Designing a minibinder against NosL

A lysine on an exposed strand of the bacterial protein NosL offers a binder two things at once: a charged tip to pair with and a long hydrocarbon stem to lean on. The site around it takes in neighbouring strands, loops and helices bearing acidic side chains, and the binder studied here is a helical protein of 64 residues. All structures and binding outcomes below come from computational prediction, not from measurement.

Target sequence: MNFIKKIRTIAGAIGLAAVLTGTMTPAMAHETKCPYCKLAVTQDTKEQDNEVLLRVGNKRIEYRCVMCAFAQSKTKFKGDLTIVAPTNVKSKKVTITRKGGQWSADPSTVVFVYQKGNHKECQELYRAVADEKTAAAYAKNKGFKEAKFLTLAQMIEISK

Starting binder sequence: QSAAADRRLREMNQYMRENPNGPKSPAYRQKGQELLAKFRAAMTDPLDRRLADAFERELERGAQ

Predicted complex (target, then binder):
């Protein structure tokens, strides 16, 4: 009796797990379109080129890169907002805040790596990183020979 | 030529990061203006001018 119940329970659990696995696959990748540059935004990639998330009021908007988020934040939104940008390190993000017209970042040591190139590659070319040492290592790893290491104010200024 | 401008940009921006309360200090703003002048003398393209103007506005904001 116990052996038969164990077998039937295991078989039922296997069947349910297979169904749940199949239904979860289509929902794991969510691709949106950047409202500024119109290029695809792909979430949770292994290259850590995840979306840049803007929050203003009760709105949540996904951008392909920091340049697009800053450009639209300057022209389309006048109030307080936050921007959460991925870094080159998995699970590490930079939080940028505008409050009372004043910009700040956490970590305050943030550097924006800016490399000229095709905007299709913008997620790699325009990268928020935790500090200047990380920026130098990132640029070296990518082979960026002419990268600029920008402050928050500078990155916002050049973003159009 | 652009290597000189990029070196000056990094020096200028590193100074600002190393002095997070700096904009309120007259000595910081004076040093910042010196670094900005060196960067402006080395600039080679329109992007560099915009970066210089942003740095200058940050120094001026600290004087308020």
């Amino acid at each position: 009796m116990n052996f038969i119940k164990k077998i039937r329970t295991i078989a039922g659990a296997i069947g349910l797990a297979a169904v749940l696995t199949g239904t979860m696959t289509p929902a794991m990748a969510h691709e949106t379109k950047c409202p500024y540059c119109k290029l695809a935004v792909t979430q949770d990639t292994k290259e850590q080129d995840n979306e840049v998330l803007l929050r203003v009021g009760n709105k949540r908007i996904e951008y392909r890169c920091v340049m697009c988020a800053f450009a639209q934040s300057k022209t389309k939104f006048k109030g307080d907002l936050t921007i959460v940008a991925p870094t080159n390190v998995k699970s590490k993000k930079v939080t940028i805040t505008r409050k009372g017209g004043q910009w700040s970042a956490d970590p305050s040591t943030v550097v924006f790596v800016y490399q000229k190139g095709n905007h299709k590659e913008c997620q790699e070319l325009y990268r928020a990183v935790a500090d200047e040492k990380t920026a130098a290592a990132y640029a070296k790893n990518k082979g960026f020979k002419e990268a600029k290491f920008l402050t928050l104010a500078q990155m916002i200024e050049i973003s159009k | 030529q652009s290597a000189a401008a990029d070196r000056r940009l990094r020096e200028m921006n590193q100074y600002m990061r190393e002095n997070p309360n700096g904009p309120k200090s007259p000595a910081y703003r004076q040093k910042g203006q010196e670094l900005l002048a060196k960067f402006r003398a080395a600039m080679t393209d329109p992007l560099d001018r915009r970066l210089a103007d942003a740095f200058e506005r940050e120094l001026e904001r600290g004087a308020q």

In the starting model, the binder's first and third helices meet at that lysine, K148. The first continues past target F149 and T151 towards E132, while the third lies against target Q154, E157 and I158. Each mutant carries one swap in the binder and is compared with the template, the best design up to that point.

(1) The first mutant changes N to E at position 13, in the first helix. The asparagine hydrogen-bonds to the backbone of target F149 and to Q154, and rests against T151. Predicted binding is reduced. The binder adopts a different pose, in which the glutamate has no stable contact with the target. A longer, charged side chain that cannot donate hydrogen bonds is probably a poor substitute for the amide.

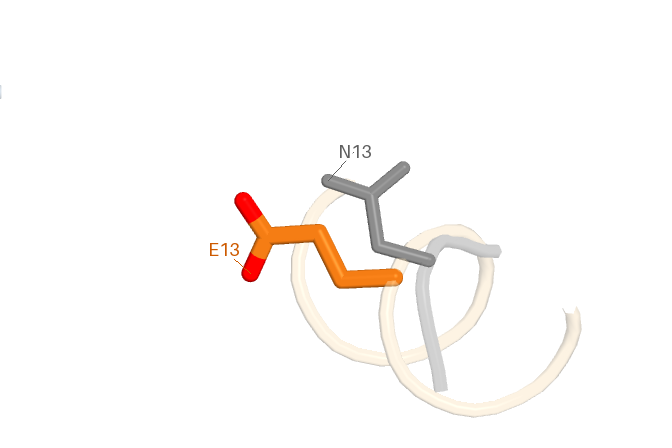
N to E at binder position 13, with the old binder overlaid on the new pose and the old side chain gray, the new one orange and target residues blue, though none is near enough to appear here. Here and below, any dashes link polar atoms that lie close in one sampled model; some don't hold up in repeat predictions, and the text doesn't count them.

(2) The swap is D to S at position 48, where the third helix forms a salt bridge with target K148. This mutant is inferior by the score. Serine only grazes the lysine. Binder D45, R50 and R61 gain salt bridges to target K148, E124 and E157 respectively, but packing against target F149, I158 and Q154 loosens. The new charge pairs apparently fail to compensate.

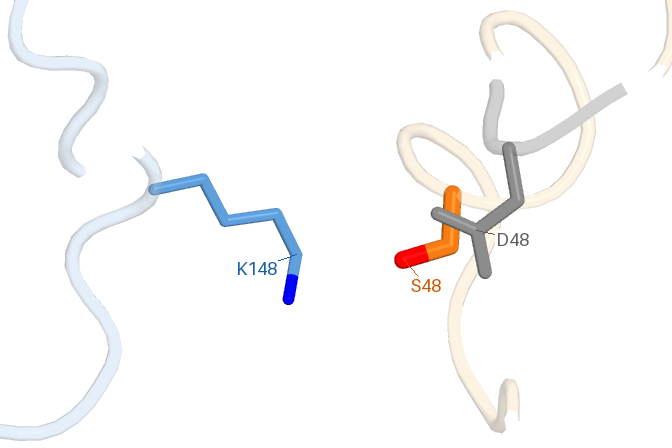
D to S at binder position 48, beside target K148.

(3) Position 13 goes from N to L, replacing the amide that bonds to target F149 and Q154 with a hydrocarbon of similar size. The swap is expected to hurt. The pose shifts, and the leucine settles against target I7, outside the original site. Size alone seems insufficient here, since leucine cannot make the asparagine's hydrogen bonds.

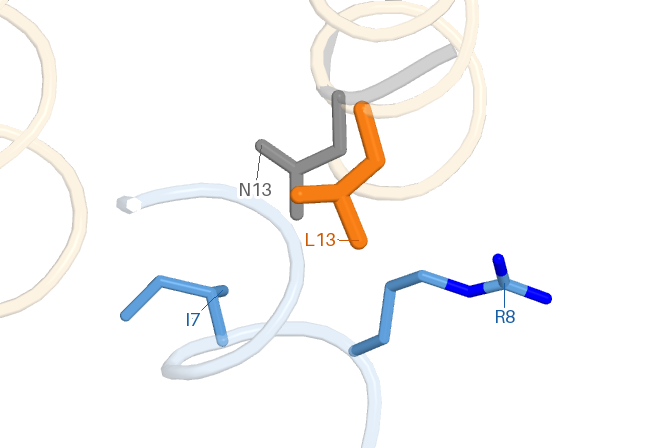
N to L at binder position 13, with the old binder overlaid on the new pose and target I7 and R8 drawn.

(4) In the first helix, L to Q at position 9 alters a side chain that leans on target K148. Predicted binding is greatly reduced, and the binder can no longer be placed with confidence. Leucine probably provides a nonpolar surface for the lysine's stem that a polar amide cannot match.

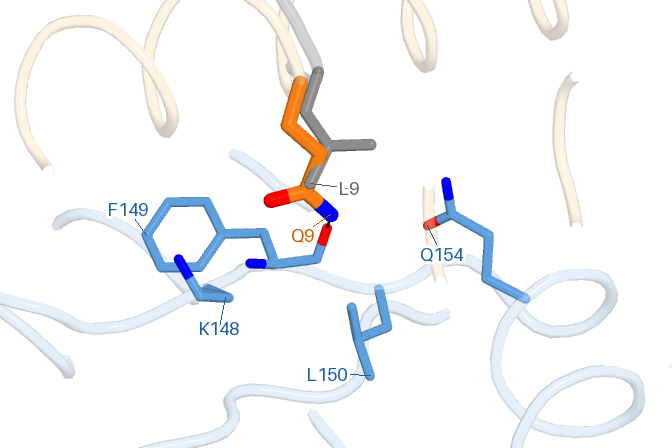
L to Q at binder position 9, with target K148, F149, L150 and Q154.

(5) The neighbouring arginine, which rests on target F149, is changed from R to K at position 10. Predicted binding is improved, and this mutant becomes the template. The lysine retains the positive charge but makes no persistent target contact in this model, so the contacts leave the gain unexplained.

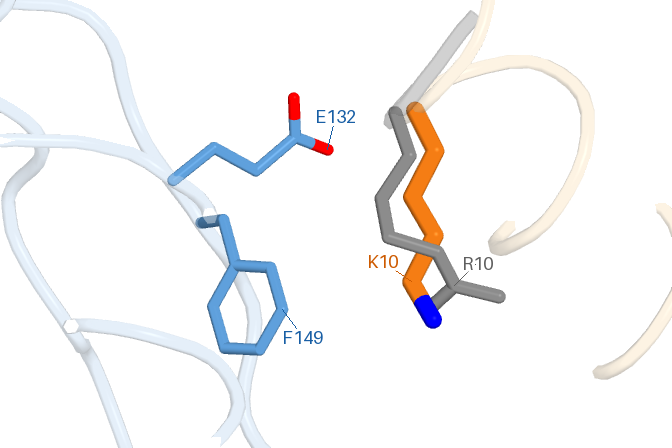
R to K at binder position 10, with target E132 and F149.

(6) This mutant carries R to H at position 50, in the third helix. The arginine forms a salt bridge and a backbone hydrogen bond with target E157 and lies against I158, although it also sits near the like charge of K160. By the score, the mutant is inferior. Histidine only brushes those target residues, but the weaker contact need not by itself account for the decline.

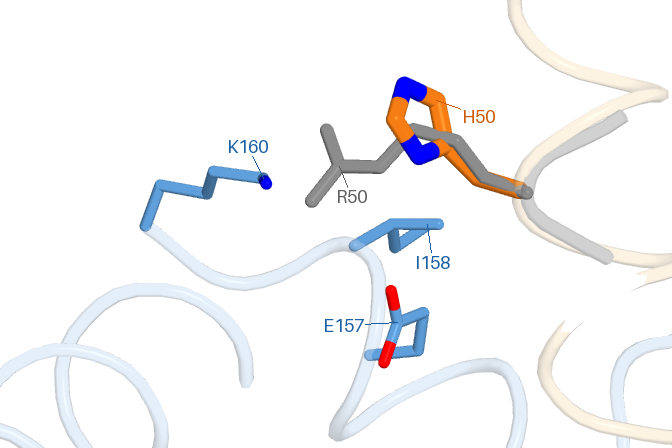
R to H at binder position 50, with target E157, I158 and K160.

(7) With L to E at position 9, an acid replaces the leucine lying against target K148. The swap is expected to hurt badly, and no reliable pose emerges. Although glutamate could in principle pair with the lysine, this result and the glutamine mutant together suggest that the position needs nonpolar packing.

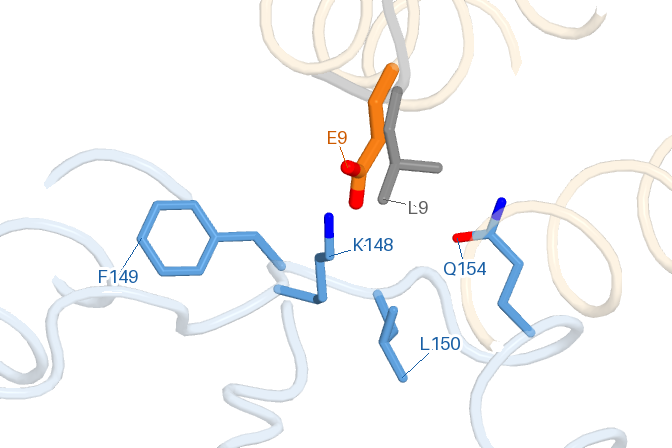
L to E at binder position 9, with target K148, F149, L150 and Q154.

(8) Next comes L to M at position 51. This third-helix leucine sits against target L150 and Q154, with a hydrogen bond from its backbone to the latter. Predicted binding is reduced. Methionine keeps the packing and also reaches target K148, but the hydrogen bond disappears. The branched, less flexible leucine may seat the helix better.

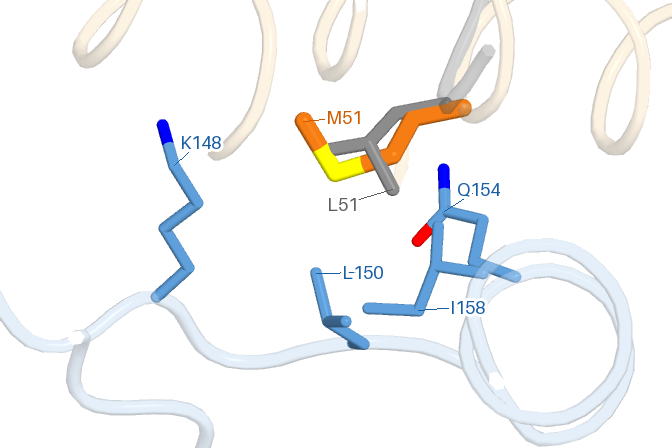
L to M at binder position 51, with target K148, L150, Q154 and I158.

(9) The swap A to Y at position 54 enlarges a small side chain nestled against target Q154 and E157. The mutant is far inferior by the score. Tyrosine touches the same residues, but binder R17 loses its salt bridge to target E132, and binder R50 gives up its bonds to target E157 for a hydrogen bond to the I158 backbone. The ring probably needs more room than is available and displaces the binder.

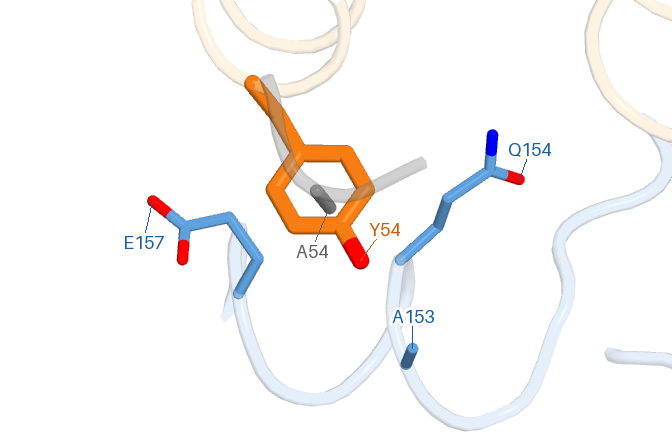
A to Y at binder position 54, with target A153, Q154 and E157.

(10) Here the swap is N to R at position 13, the asparagine bonded to target F149 and Q154. Predicted binding is sharply reduced. Arginine keeps the bond to the F149 backbone, packs along target F149 to T151 and bridges to E132, but misses Q154. Elsewhere, binder M16 gains packing and R50 reaches target E124, while binder D6, L47 and R50 lose contacts with target K148, I158 and the E157 backbone respectively. All three replacements forfeit the bond to Q154, suggesting that the short amide holds the interface in register.

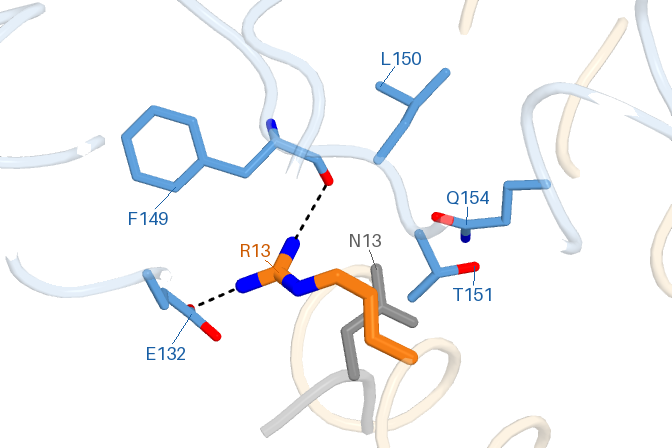
N to R at binder position 13, with target E132, F149, L150, T151 and Q154.

(11) Further along the first helix, R to L at position 17 replaces a side chain that lies on target V111 and E132 and forms a salt bridge with the glutamate. This is expected to hurt severely. The model finds no dependable placement for the binder. Leucine might suit the valine, but it has neither arginine's reach nor its charge, which probably anchor this end of the helix.

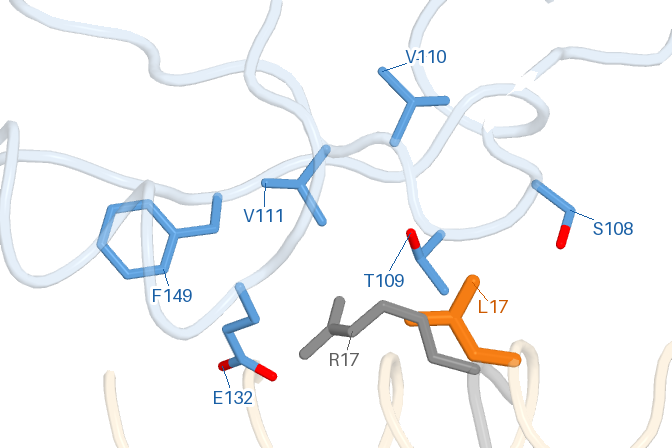
R to L at binder position 17, with target S108 to V111, E132 and F149.

(12) The aspartate paired with target K148 is changed from D to I at position 48. Predicted binding is much reduced, and the pose becomes uncertain. Like serine, isoleucine removes the countercharge. It also brings a bulky nonpolar group towards the lysine's charged tip, which may explain the larger penalty.

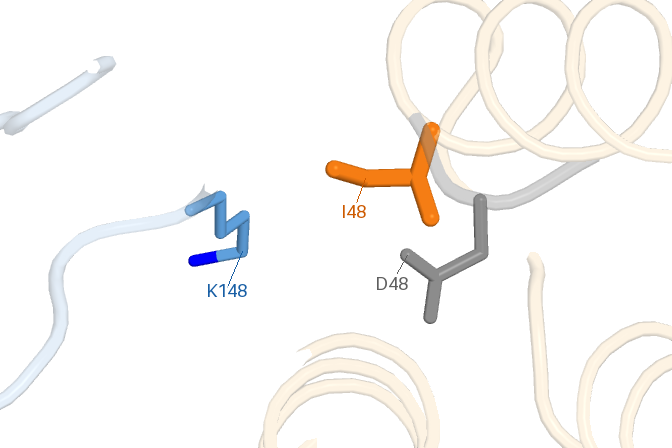
D to I at binder position 48, beside target K148.

(13) This mutant has Q to R at position 14, where a first-helix glutamine makes only glancing contact with target E132. It is superior by the score and takes over as the template. The arginine lies against E132 and forms a salt bridge with it. Extra length and a positive charge appear to turn a marginal contact into a useful one.

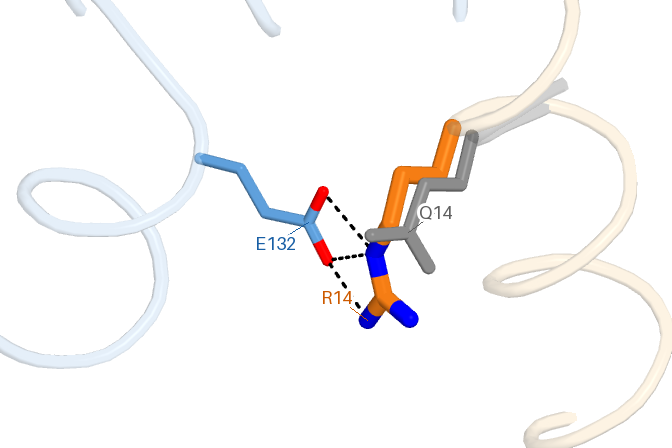
Q to R at binder position 14, beside target E132.

(14) Near the binder's C-terminus, G to A at position 62 modifies a loop residue with no lasting target contact. Predicted binding is essentially unchanged, so the template keeps its glycine. Alanine also stays clear of the target, and its added methyl group probably has little to act on.

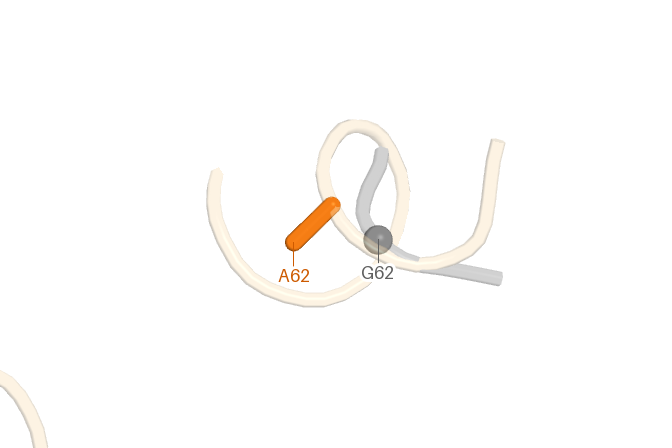
G to A at binder position 62, with no target residue near enough to be drawn.

(15) The swap L to E at position 9 recurs, now on the template carrying K10 and R14, where the leucine still leans on target K148. Once more, predicted binding is greatly reduced and no trustworthy pose is found. The added salt bridge to target E132 apparently cannot make up for the loss of this nonpolar contact.

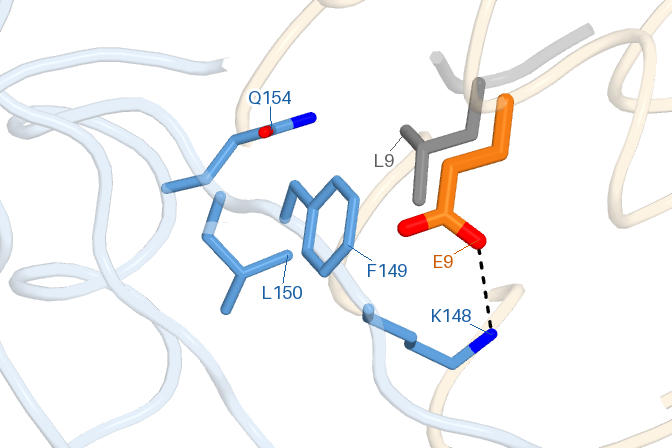
L to E at binder position 9, with target K148, F149, L150 and Q154.

(16) In the loop after the first helix, P to Q at position 20 replaces a proline that has no regular contact with the target. The swap is expected to help and is carried into the template. Glutamine hydrogen-bonds to the backbone of target S108. Binder N21 also bonds to S108 and binder R61 to target Q102, while binder R50 slips off target I158. A polar side chain and a freer backbone probably let the loop engage the edge of the site.

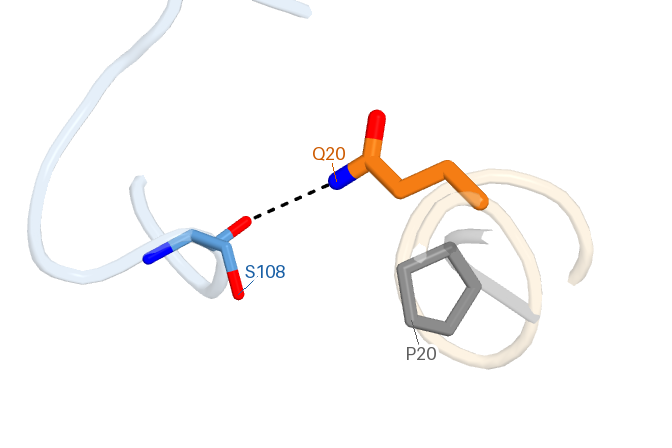
P to Q at binder position 20, beside target S108.

(17) The swap R to F at position 61 affects the loop arginine that touches and hydrogen-bonds to target Q102. The mutant is about equal by the score and is not kept. Phenylalanine hardly reaches Q102, but binder E58 gains a hydrogen bond to target T151, and binder A63 packs against target W103 with a bond between their backbones. These gains may offset the loss.

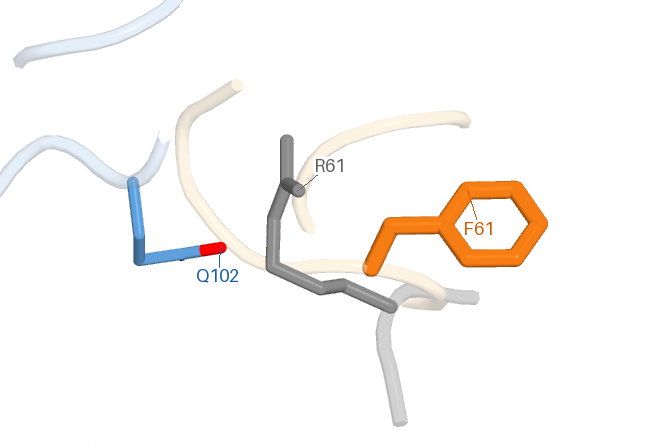
R to F at binder position 61, beside target Q102.

(18) With R to Y at position 50, a ring replaces the arginine that bonds to the side chain and backbone of target E157 and lies near K160. Predicted binding is more or less unchanged, and the arginine stays. Tyrosine only skims target E157 and I158, so this salt bridge seems dispensable here, perhaps because repulsion from K160 offsets it. Histidine also made little contact yet fared worse on an earlier template, a difference the contacts do not explain.

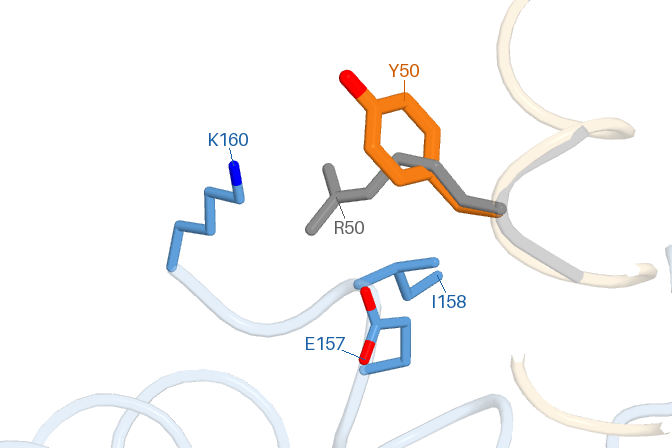
R to Y at binder position 50, with target E157, I158 and K160.

The best design overall is mutant 16, which combines R to K at position 10, Q to R at position 14 and P to Q at position 20. Its predicted binding is greatly improved over the start, and its interface is modelled with confidence. In this model, binder K10 does rest on target F149, and binder D45 joins the salt bridges to target K148.

Final binder sequence: QSAAADRRLKEMNRYMRENQNGPKSPAYRQKGQELLAKFRAAMTDPLDRRLADAFERELERGAQ

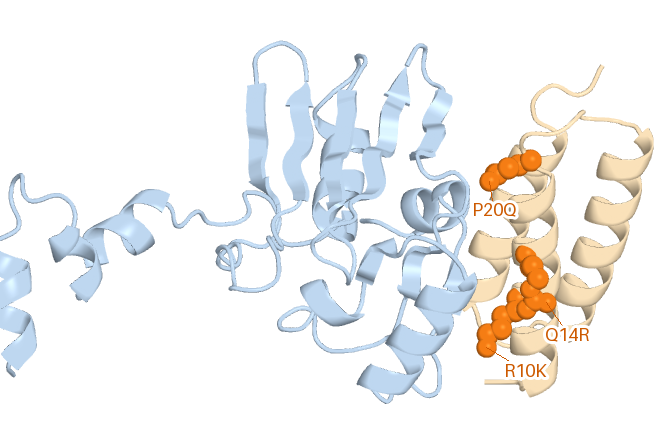
The whole final complex, with the target pale blue, the binder pale orange and the side chains that differ from the start as orange spheres.

The predictions favor a binder that meets both parts of target K148, with leucine at binder position 9 for packing and aspartate at 48 for charge. Binder D6, D45 and L47 surround the same lysine, though they were never varied. At the centre, the preference is for asparagine at 13, bonding to the backbone of target F149 and to Q154, with leucine at 51 and a small residue at 54 against the adjacent target helix. Target E132 is best met by arginines at binder positions 14 and 17, and the S108 loop by a hydrogen-bonding residue such as glutamine at 20. Lysine is favored over arginine at 10, for unclear reasons, while positions 50, 61 and 62 each tolerate at least one substitute.

The swaps to avoid, according to the predictions, are polar or acidic residues at binder position 9, loss of the charge at 17 or 48, replacement of the amide at 13 and bulk at 54, along with histidine at 50 and methionine at 51. New contacts appear to pay off when they extend the interface and leave its centre undisturbed.